# Tuning a minibinder against a sesame glucosyltransferase

The target was hydroquinone glucosyltransferase from Sesamum, possibly just one domain of the enzyme. Its site combined a strand edge with neighboring helices and loops, presenting both hydrophobic and charged side chains.

Target sequence: MEATQRSQRPHHIALLPPPTFLGHLIPFIELAKKLVFHHNCTITLIIPDDGSSMKTQKSLLQGLPTTVNTVFLPPVSTDDLPEKASAELLVSVRLTRSFPALRDALTSLKELGTPAAILVVDLFAIDAIDIAKQFGIPAYFSM

Starting binder, 82 residues: MSEEAKEFYEHIKNKAKEYIKEEAEKGEEVVIIFLINEDESEYFKEQKKKLLKIKDELKKFAKEKYGLNGKKFFFFLYFSSN

A model of the two together, with the target as the first chain:
């Protein structure tokens, strides 16, 4: 396909930062802005539960263009994990337990008529590439 | 580093290698996005070191196993801190 000459509508791109490491969310916000501004994309930024109130995350998301939609995935339980669970274990568990909600989010985009053309996941959320495969959409990871 | 952390990093590296293998076997360009954070705080400095080490390992893997070079393997997205 000659994408530059035959595209008739903006591509919708789903972005998935990991369920922790606030420093990984900020680059995804910047990526979303660049995709909207320079490439005429529409964005769904899917934010998994990181065990916090999400107050800081919501503050960072203020002022995004209306072409950037944000979806906060519901909390998942980590009560079965030790209190001293590592950040890495928490990332893994929260991501995996969020996969049903991630599927629901991608399905909702399809039902709204704006299916995700690609899914971009953080390296720390790379297991979600398997979800993209289930939807038959290309995936990329960022680091 | 704890055993949990070691297992996590090995897992994500293995998933990244499988992604590279699958994309290379399709005959497609292998694209990995790099988001460059110019915030050099001490906290992010250690995370950046870990990510750069993983990047080098993946670059070596792609070159040695599939003959991939920088033009077909990595894309960089530049951004400045807010």
């Amino acid at each position: 396909m000659e994408a530059t000459q035959r595209s008739q509508r903006p591509h919708h791109i789903a972005l998935l930062p990991p369920p922790t490491f606030l420093g990984h969310l900020i680059p995804f916000i910047e990526l979303a802005k660049k995709l909207v501004f320079h490439h005429n994309c529409t964005i769904t930024l899917i934010i998994p539960d990181d065990g916090s109130s999400m107050k800081t995350q919501k503050s960072l998301l203020q002022g995004l263009p209306t072409t950037v939609n944000t979806v906060f995935l519901p909390p998942v339980s980590t009560d079965d994990l030790p209190e001293k669970a590592s950040a890495e274990l928490l990332v893994s568990v929260r991501l995996t337990r969020s996969f049903p909600a991630l599927r629901d989010a991608l399905t909702s985009l399809k039902e709204l008529g704006t299916p995700a053309a690609i899914l971009v996941v953080d390296l720390f959320a790379i297991d979600a590439i398997d979800i993209a495969k289930q939807f038959g959409i290309p995936a990329y990871f960022s680091m | 580093m704890s055993e949990e952390a070691k297992e996590f990093y090995e897992h994500i590296k293995n998933k990244a290698k499988e992604y590279i293998k699958e994309e290379a076997e399709k005959g497609e360009e292998v694209v990995i996005i790099f988001l460059i954070n110019e915030d050099e705080s001490e906290y992010f400095k250690e995370q950046k070191k870990k990510l750069l080490k993983i990047k080098d390992e993946l670059k070596k893997f792609a070159k040695e196993k599939y003959g991939l070079n920088g033009k077909k393997f990595f894309f960089f997205l530049y951004f400045s801190s807010n």

All structures and outcomes here were computed, not measured. Each candidate was compared with the working design, the best one so far. Mutated residues always belong to the binder, and the partners they contact belong to the target.

## Ile12→Leu/Lys15→Arg/Tyr43→Arg/Gln47→Glu

In the first helix, Ile12 touched Leu123, Phe124 and Ile126, while Lys15 formed a salt bridge with Asp130. Tyr43 and Gln47, in the second helix, only grazed the target.

These mutations conferred improved predicted binding, and the candidate became the working design. Leu12 gave up Ile126, but Arg15 bridged both Asp127 and Asp130, and Glu47 settled against Phe21 and His24. Arginine's broad charged head may suit the paired aspartates, although no mutation was tested alone.

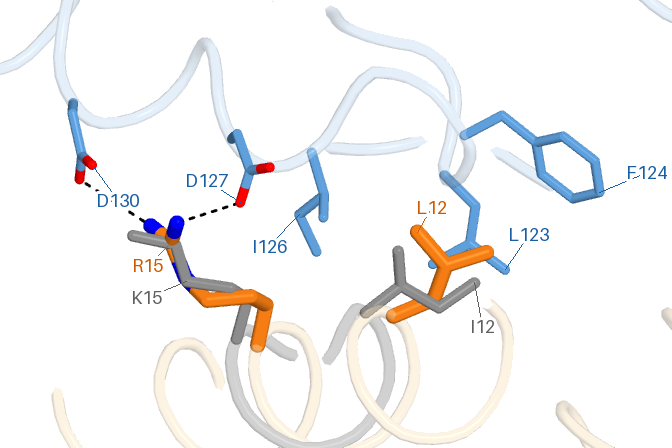
Lys15→Arg and Ile12→Leu near target Leu123, Phe124, Asp127 and Asp130, with old side chains gray, new ones orange and target residues blue. Only one of the repeated predictions is pictured each time, with dashes for its possible hydrogen bonds; the text follows the consensus of the predictions, so the two can differ.

## His11→Arg/Arg15→Lys/Ile33→Leu/Phe34→Leu

His11 hydrogen-bonded to Asp127, and Arg15 bridged both aspartates. In the binder's strand, Ile33 made backbone hydrogen bonds with Phe141 and Met143, and Phe34 touched Met143.

The predicted effect on binding was unfavorable. Arg11 took over the Asp127 salt bridge from position 15 and the strand pairing survived, so the contacts offered no clear explanation.

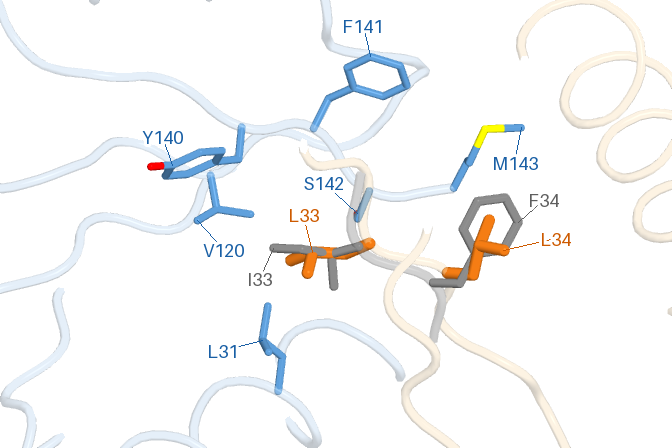
Ile33→Leu and Phe34→Leu beside target Phe141, Ser142 and Met143.

## Phe8→Tyr/Tyr9→Asn/Ile33→Val/Ser80→Lys

Phe8, in the first helix, lay against Glu88, Val91, Ser92 and Phe124, and Tyr9 shared Glu88 and Phe124. Ile33 paired with the target strand, and Ser80 brushed Glu30.

This candidate was predicted to bind far worse. Val33 kept the pairing, but Tyr8 traded Val91 for a hydrogen bond to the Phe124 backbone, and Asn9 lost contact. Reduced aromatic packing was a plausible cause.

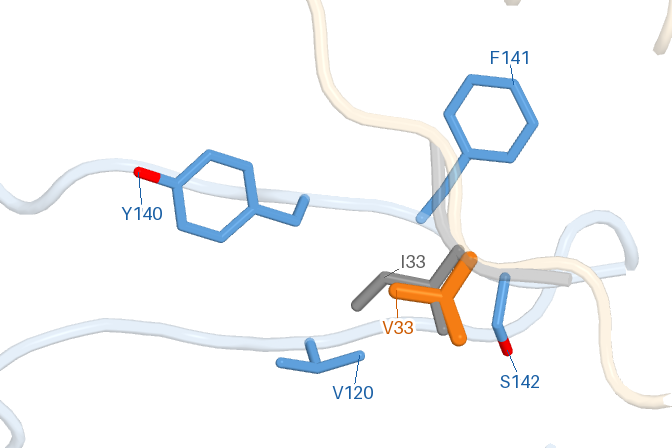
Ile33→Val near target Val120, Phe141 and Ser142.

## Phe8→Glu/Ile33→Arg/Glu47→Asn/Leu77→Glu

Phe8 occupied the patch beside Glu88, Ile33 held the strand pairing, Glu47 touched Phe21 and His24, and Leu77 grazed Leu31.

In the model, binding decreased sharply and the binder shifted. Glu8 sat near the like-charged Glu88, Arg33 lost the Met143 backbone bond, and Asn47 disengaged. Charges probably suited neither formerly hydrophobic position, 8 or 33.

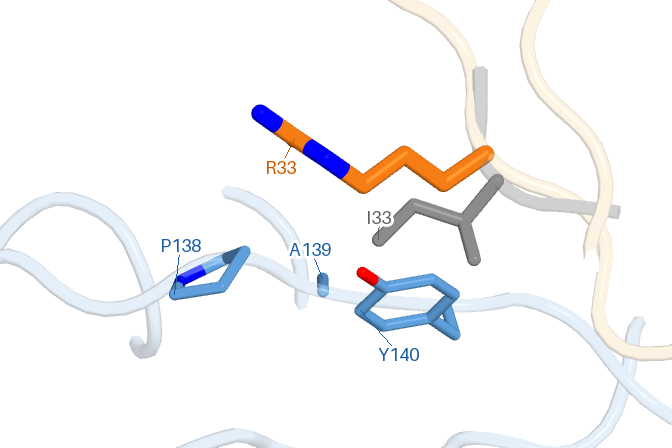
Ile33→Arg near target Pro138, Ala139 and Tyr140, with the old binder laid onto the new pose.

## Leu12→Val/Arg15→Lys/Phe34→Gln/Leu77→Gln

Leu12 touched Leu123 and Phe124, Arg15 held both aspartates, Phe34 rested on Met143, and Leu77 skimmed Leu31.

Judged against the working design, predicted binding was about the same, and the mutations were not kept. Val12 retained only Leu123, Lys15 bridged only Asp130, and Gln34 scarcely reached Met143. New contacts elsewhere, including a hydrogen bond from binder Tyr9 to Glu88, may have compensated.

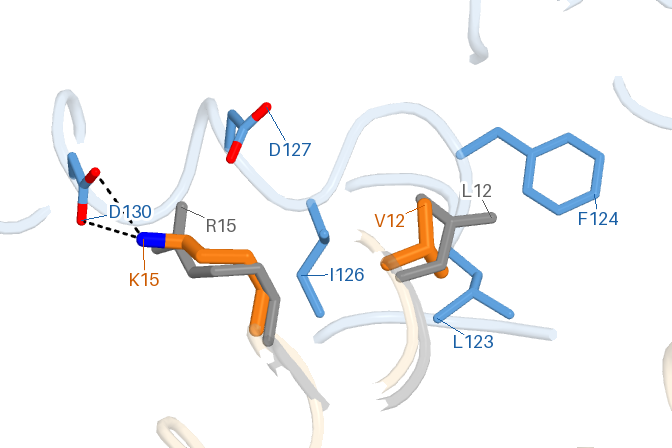
Arg15→Lys and Leu12→Val near target Leu123, Phe124, Asp127 and Asp130.

## Leu12→Ile/Glu22→Ser/Ile32→Tyr/Glu47→Asp

Leu12 lay on Leu123 and Phe124, and Glu22, further along the helix, paired with Lys133. Ile32, in the strand, touched Phe141 and Met143, while Glu47 met Phe21 and His24.

The computed effect on binding was strongly unfavorable. Ile12 regained Ile126, but Ser22 lost the salt bridge, Tyr32 lost Met143, and the shorter Asp47 touched Phe124 instead of its former partners. Any of these losses could have contributed.

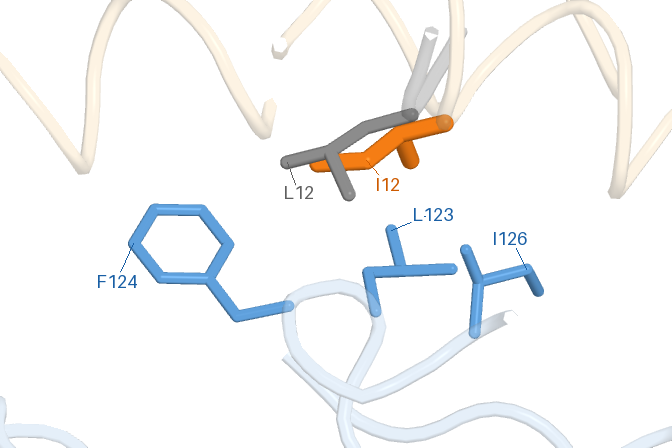
Leu12→Ile beside target Leu123, Phe124 and Ile126.

## Glu23→Lys/Phe34→Glu/Ile36→Glu/Glu38→Lys

Of these residues, only Phe34 had a steady partner, Met143. Glu23 sat in the first helix, and Ile36 and Glu38 in the loop after the strand.

The candidate was predicted to bind better and became the working design. Its new side chains made at most glancing contacts, but binder Asn37 now hydrogen-bonded to the Gly23 backbone and touched Pro27. The benefit may have been indirect, through a repositioned loop.

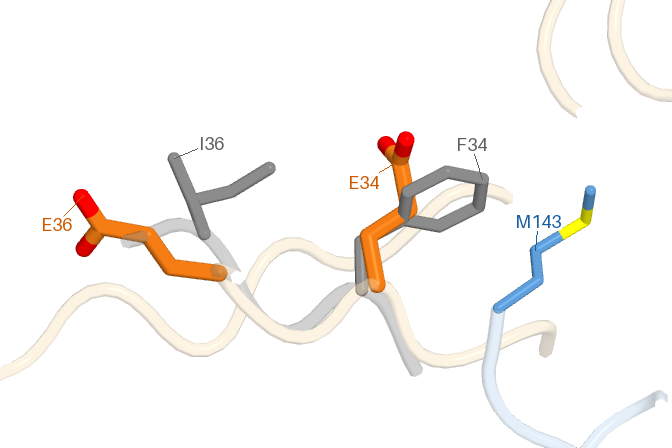
Phe34→Glu and Ile36→Glu, shown with target Met143.

## Glu4→Gln/Phe8→Trp/Arg15→Asn/Lys50→Arg

Glu4, early in the first helix, hydrogen-bonded to Ser86 and touched Leu89. Phe8 met Glu88, Val91 and Phe124, Arg15 bridged the aspartates, and Lys50 had no steady partner.

According to the model, binding decreased. Trp8 kept the same partners, whereas Gln4 lost Leu89 and the neutral Asn15 lost both salt bridges. Leaving the acidic pair without a positive partner was a likely cost.

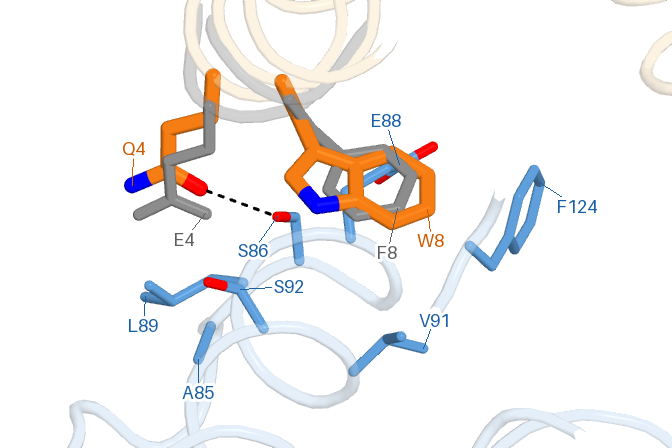
Phe8→Trp and Glu4→Gln near target Ser86, Glu88, Val91 and Phe124.

## Phe8→Leu/Glu34→Gln/Leu58→Phe/Phe79→Leu

Phe8 reached Val91 within its patch. Glu34 brushed Met143, as did Leu58 from the second helix, and Phe79, in the binder's tail, rested on Lys34.

These mutations conferred diminished predicted binding. Phe58 packed against Phe141 and Met143, but Leu8 exchanged Val91 for Ser92 and Leu79 hardly reached Lys34. Leucine may have fitted position 8 less well than phenylalanine.

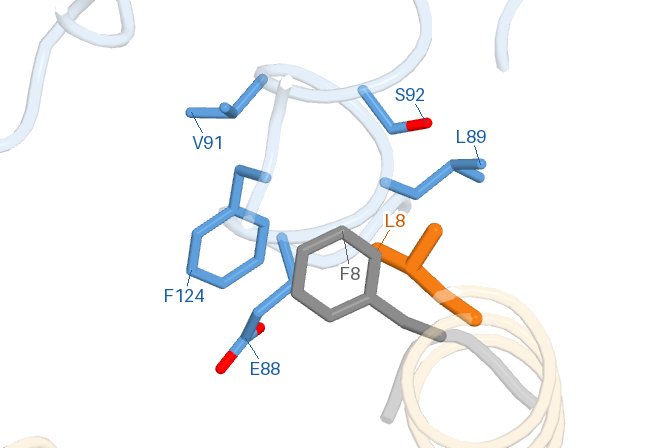
Phe8→Leu among target Glu88, Val91, Ser92 and Phe124.

## Ile33→Val/Asn37→Leu/Glu47→Ala/Leu58→Tyr

Ile33 paired with the target strand, Asn37 bonded to the Gly23 backbone, Glu47 now hydrogen-bonded to His24, and Leu58 grazed Phe141 and Met143.

The predicted effect on binding was markedly unfavorable. Val33 preserved the pairing and Tyr58 added packing, but the side chains of Leu37 and Ala47 could not form hydrogen bonds. Losing both polar links probably mattered.

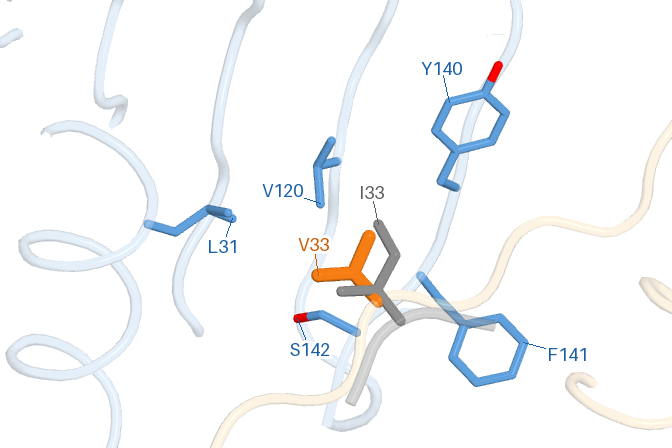
Ile33→Val near target Leu31, Phe141 and Ser142.

## Leu12→Lys/Tyr19→Phe/Lys55→Gly/Leu58→Asn

Leu12 covered Leu123 and Phe124, and Tyr19, also in the first helix, lay against Ile129, Tyr140 and Phe141. Lys55 and Leu58 lightly touched Met143.

The candidate was predicted to bind far worse, with no reliable placement on the target. Contacts could not be read, but a charge facing hydrophobic residues and a helix-weakening glycine were both plausible liabilities.

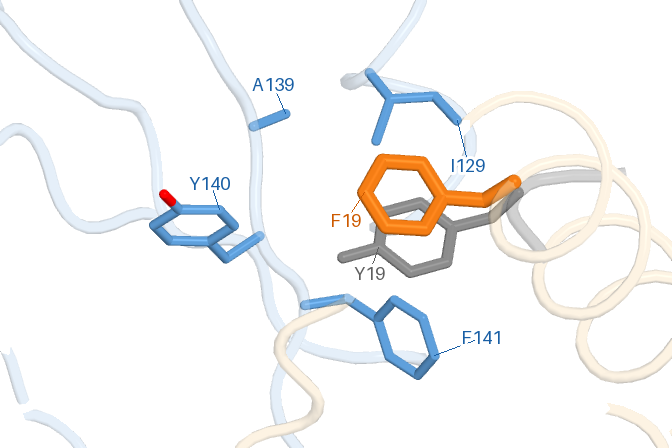
Tyr19→Phe with target Ile129, Tyr140 and Phe141.

## Arg15→Phe/Glu22→Lys/Glu34→Asn/Ser80→Asn

Arg15 and Glu22 supplied the salt bridges to Asp127, Asp130 and Lys133. Glu34 skimmed Met143, and Ser80 had no steady partner.

Modelled binding fell steeply, and the binder's position became uncertain. Phe15 could not pair with aspartates, and Lys22 would have faced another lysine, so lost charge complementarity was the likely reason.

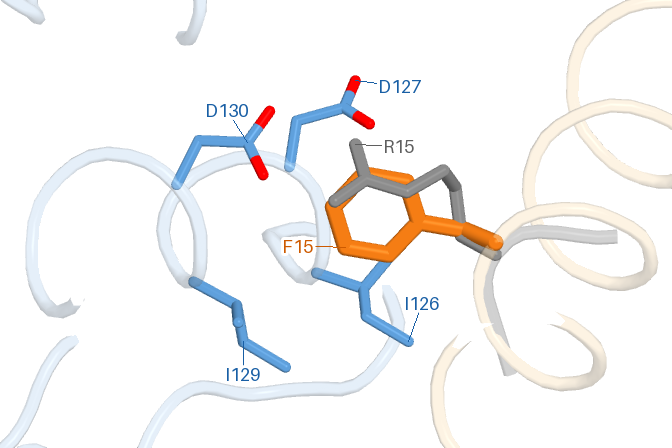
Arg15→Phe near target Asp127 and Asp130, with the variant laid onto the earlier design's pose.

## Ser2→Gln/Glu4→Leu/Leu12→Glu/Phe79→Gln

Ser2 grazed Ser86, Glu4 hydrogen-bonded to it, Leu12 lay on Leu123 and Phe124, and Phe79 touched Lys34.

These mutations conferred greatly diminished predicted binding, leaving no trustworthy arrangement of the complex. As with lysine earlier, glutamate at position 12 would have pressed a charge against a hydrophobic surface, making it a leading suspect.

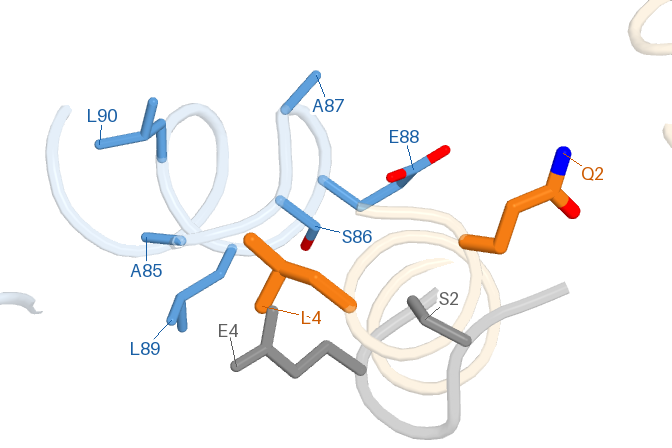
Glu4→Leu and Ser2→Gln near target Ser86, Glu88 and Leu89, with the variant laid onto the earlier design's pose.

## Glu4→Ala/Glu22→Asp/Leu35→Ala/Phe79→Tyr

Glu4 bonded to Ser86, Glu22 paired with Lys133, and Phe79 touched Lys34. Leu35, just past the strand, contacted Pro27, Phe28, Leu31 and Ser142 and made a backbone bond with Met143.

The predicted effect on binding was roughly neutral, so the working design stayed. Asp22 kept the salt bridge, and Ala35 kept Pro27 and the backbone bond. The other side-chain contacts largely vanished, suggesting that they were dispensable.

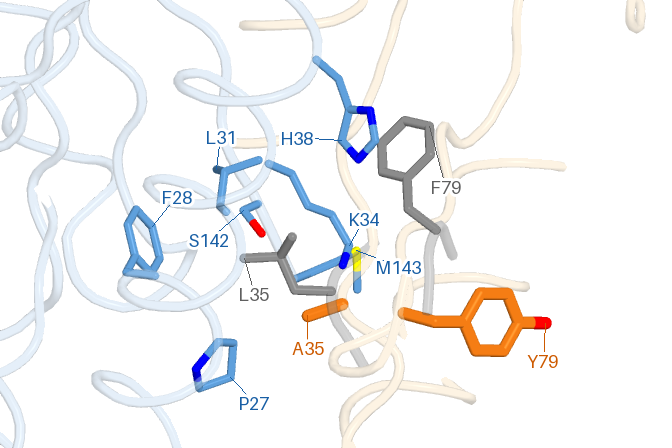
Leu35→Ala and Phe79→Tyr near target Pro27, Phe28, Leu31 and Lys34.

## Leu35→Ile/Glu36→Asp/Glu47→Pro/Phe79→Met

Leu35 lay among Pro27, Phe28 and Leu31, and Glu36 brushed Pro27. Glu47 engaged His24 and Phe124, while Phe79 rested on Lys34.

The candidate was predicted to bind worse. Ile35 lost Leu31, although alanine had done so without an overall penalty. Pro47 seemed a likelier cause, since it lost contact with the target and could have distorted the second helix.

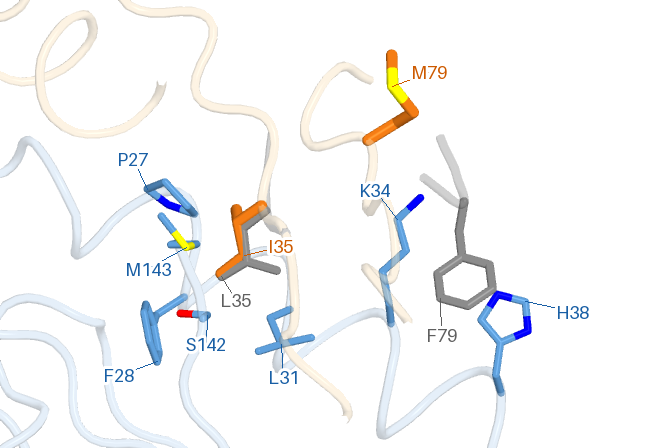
Leu35→Ile and Phe79→Met near target Pro27, Phe28, Leu31 and Lys34.

## Glu4→Asn/Tyr19→Ser/Leu35→Ile/Asn37→Leu

Glu4 bonded to Ser86, and Tyr19 covered Ile129, Tyr140 and Phe141. Leu35 and Asn37 shared Pro27, with Asn37 also bonding to Gly23.

In the model, binding decreased. Asn4 and Ile35 shed contacts much as the tolerated alanines had. That pointed more toward Ser19, too small to cover its hydrophobic patch, and Leu37, which lacked the Gly23 bond.

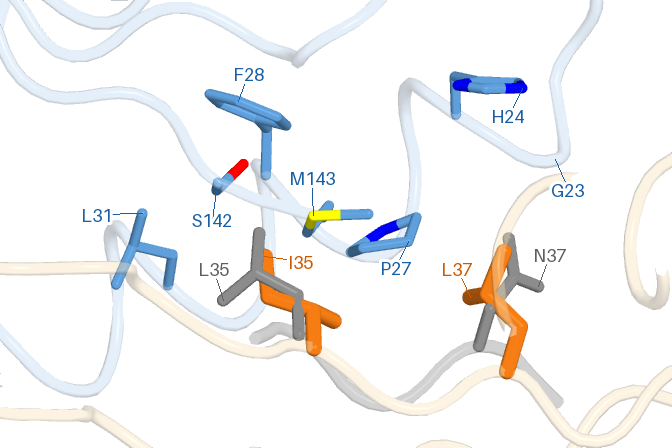
Leu35→Ile and Asn37→Leu near target Gly23, His24, Pro27 and Phe28.

## The resulting design

The best design carried Ile12→Leu/Lys15→Arg/Tyr43→Arg/Gln47→Glu together with Glu23→Lys/Phe34→Glu/Ile36→Glu/Glu38→Lys. It was predicted to bind better than the starting binder, with a confidently modelled interface.

Final sequence: MSEEAKEFYEHLKNRAKEYIKEKAEKGEEVVIIELENKDESERFKEEKKKLLKIKDELKKFAKEKYGLNGKKFFFFLYFSSN

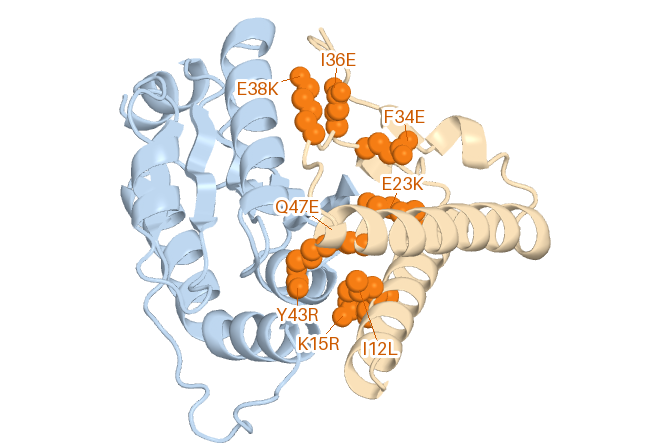
The whole final complex, with the target pale blue, the binder pale orange and side chains that differ from the start as orange spheres.

## What the target wants from a binder

Because mutations came in groups, these preferences are inferences. Along the binder's first helix, the predictions favored phenylalanine at 8 against Val91 and Phe124, an aliphatic residue at 12 against Leu123, and tyrosine at 19 over Ile129 and Phe141. They also favored a positive residue at 15 for Asp127 and Asp130, and an acidic one at 22 for Lys133.

Elsewhere, they favored isoleucine at 33, backbone pairing of binder positions 33 and 35 with the target strand, and hydrogen bonds from binder Asn37 and Glu47 to target Gly23 and His24. Binder positions 4, 34 and 35 tolerated some side-chain changes. The predictions argued against charges at 8, 12 or 33, an uncharged residue at 15, a charge reversal at 22, and removal of the polar contacts at 37 and 47.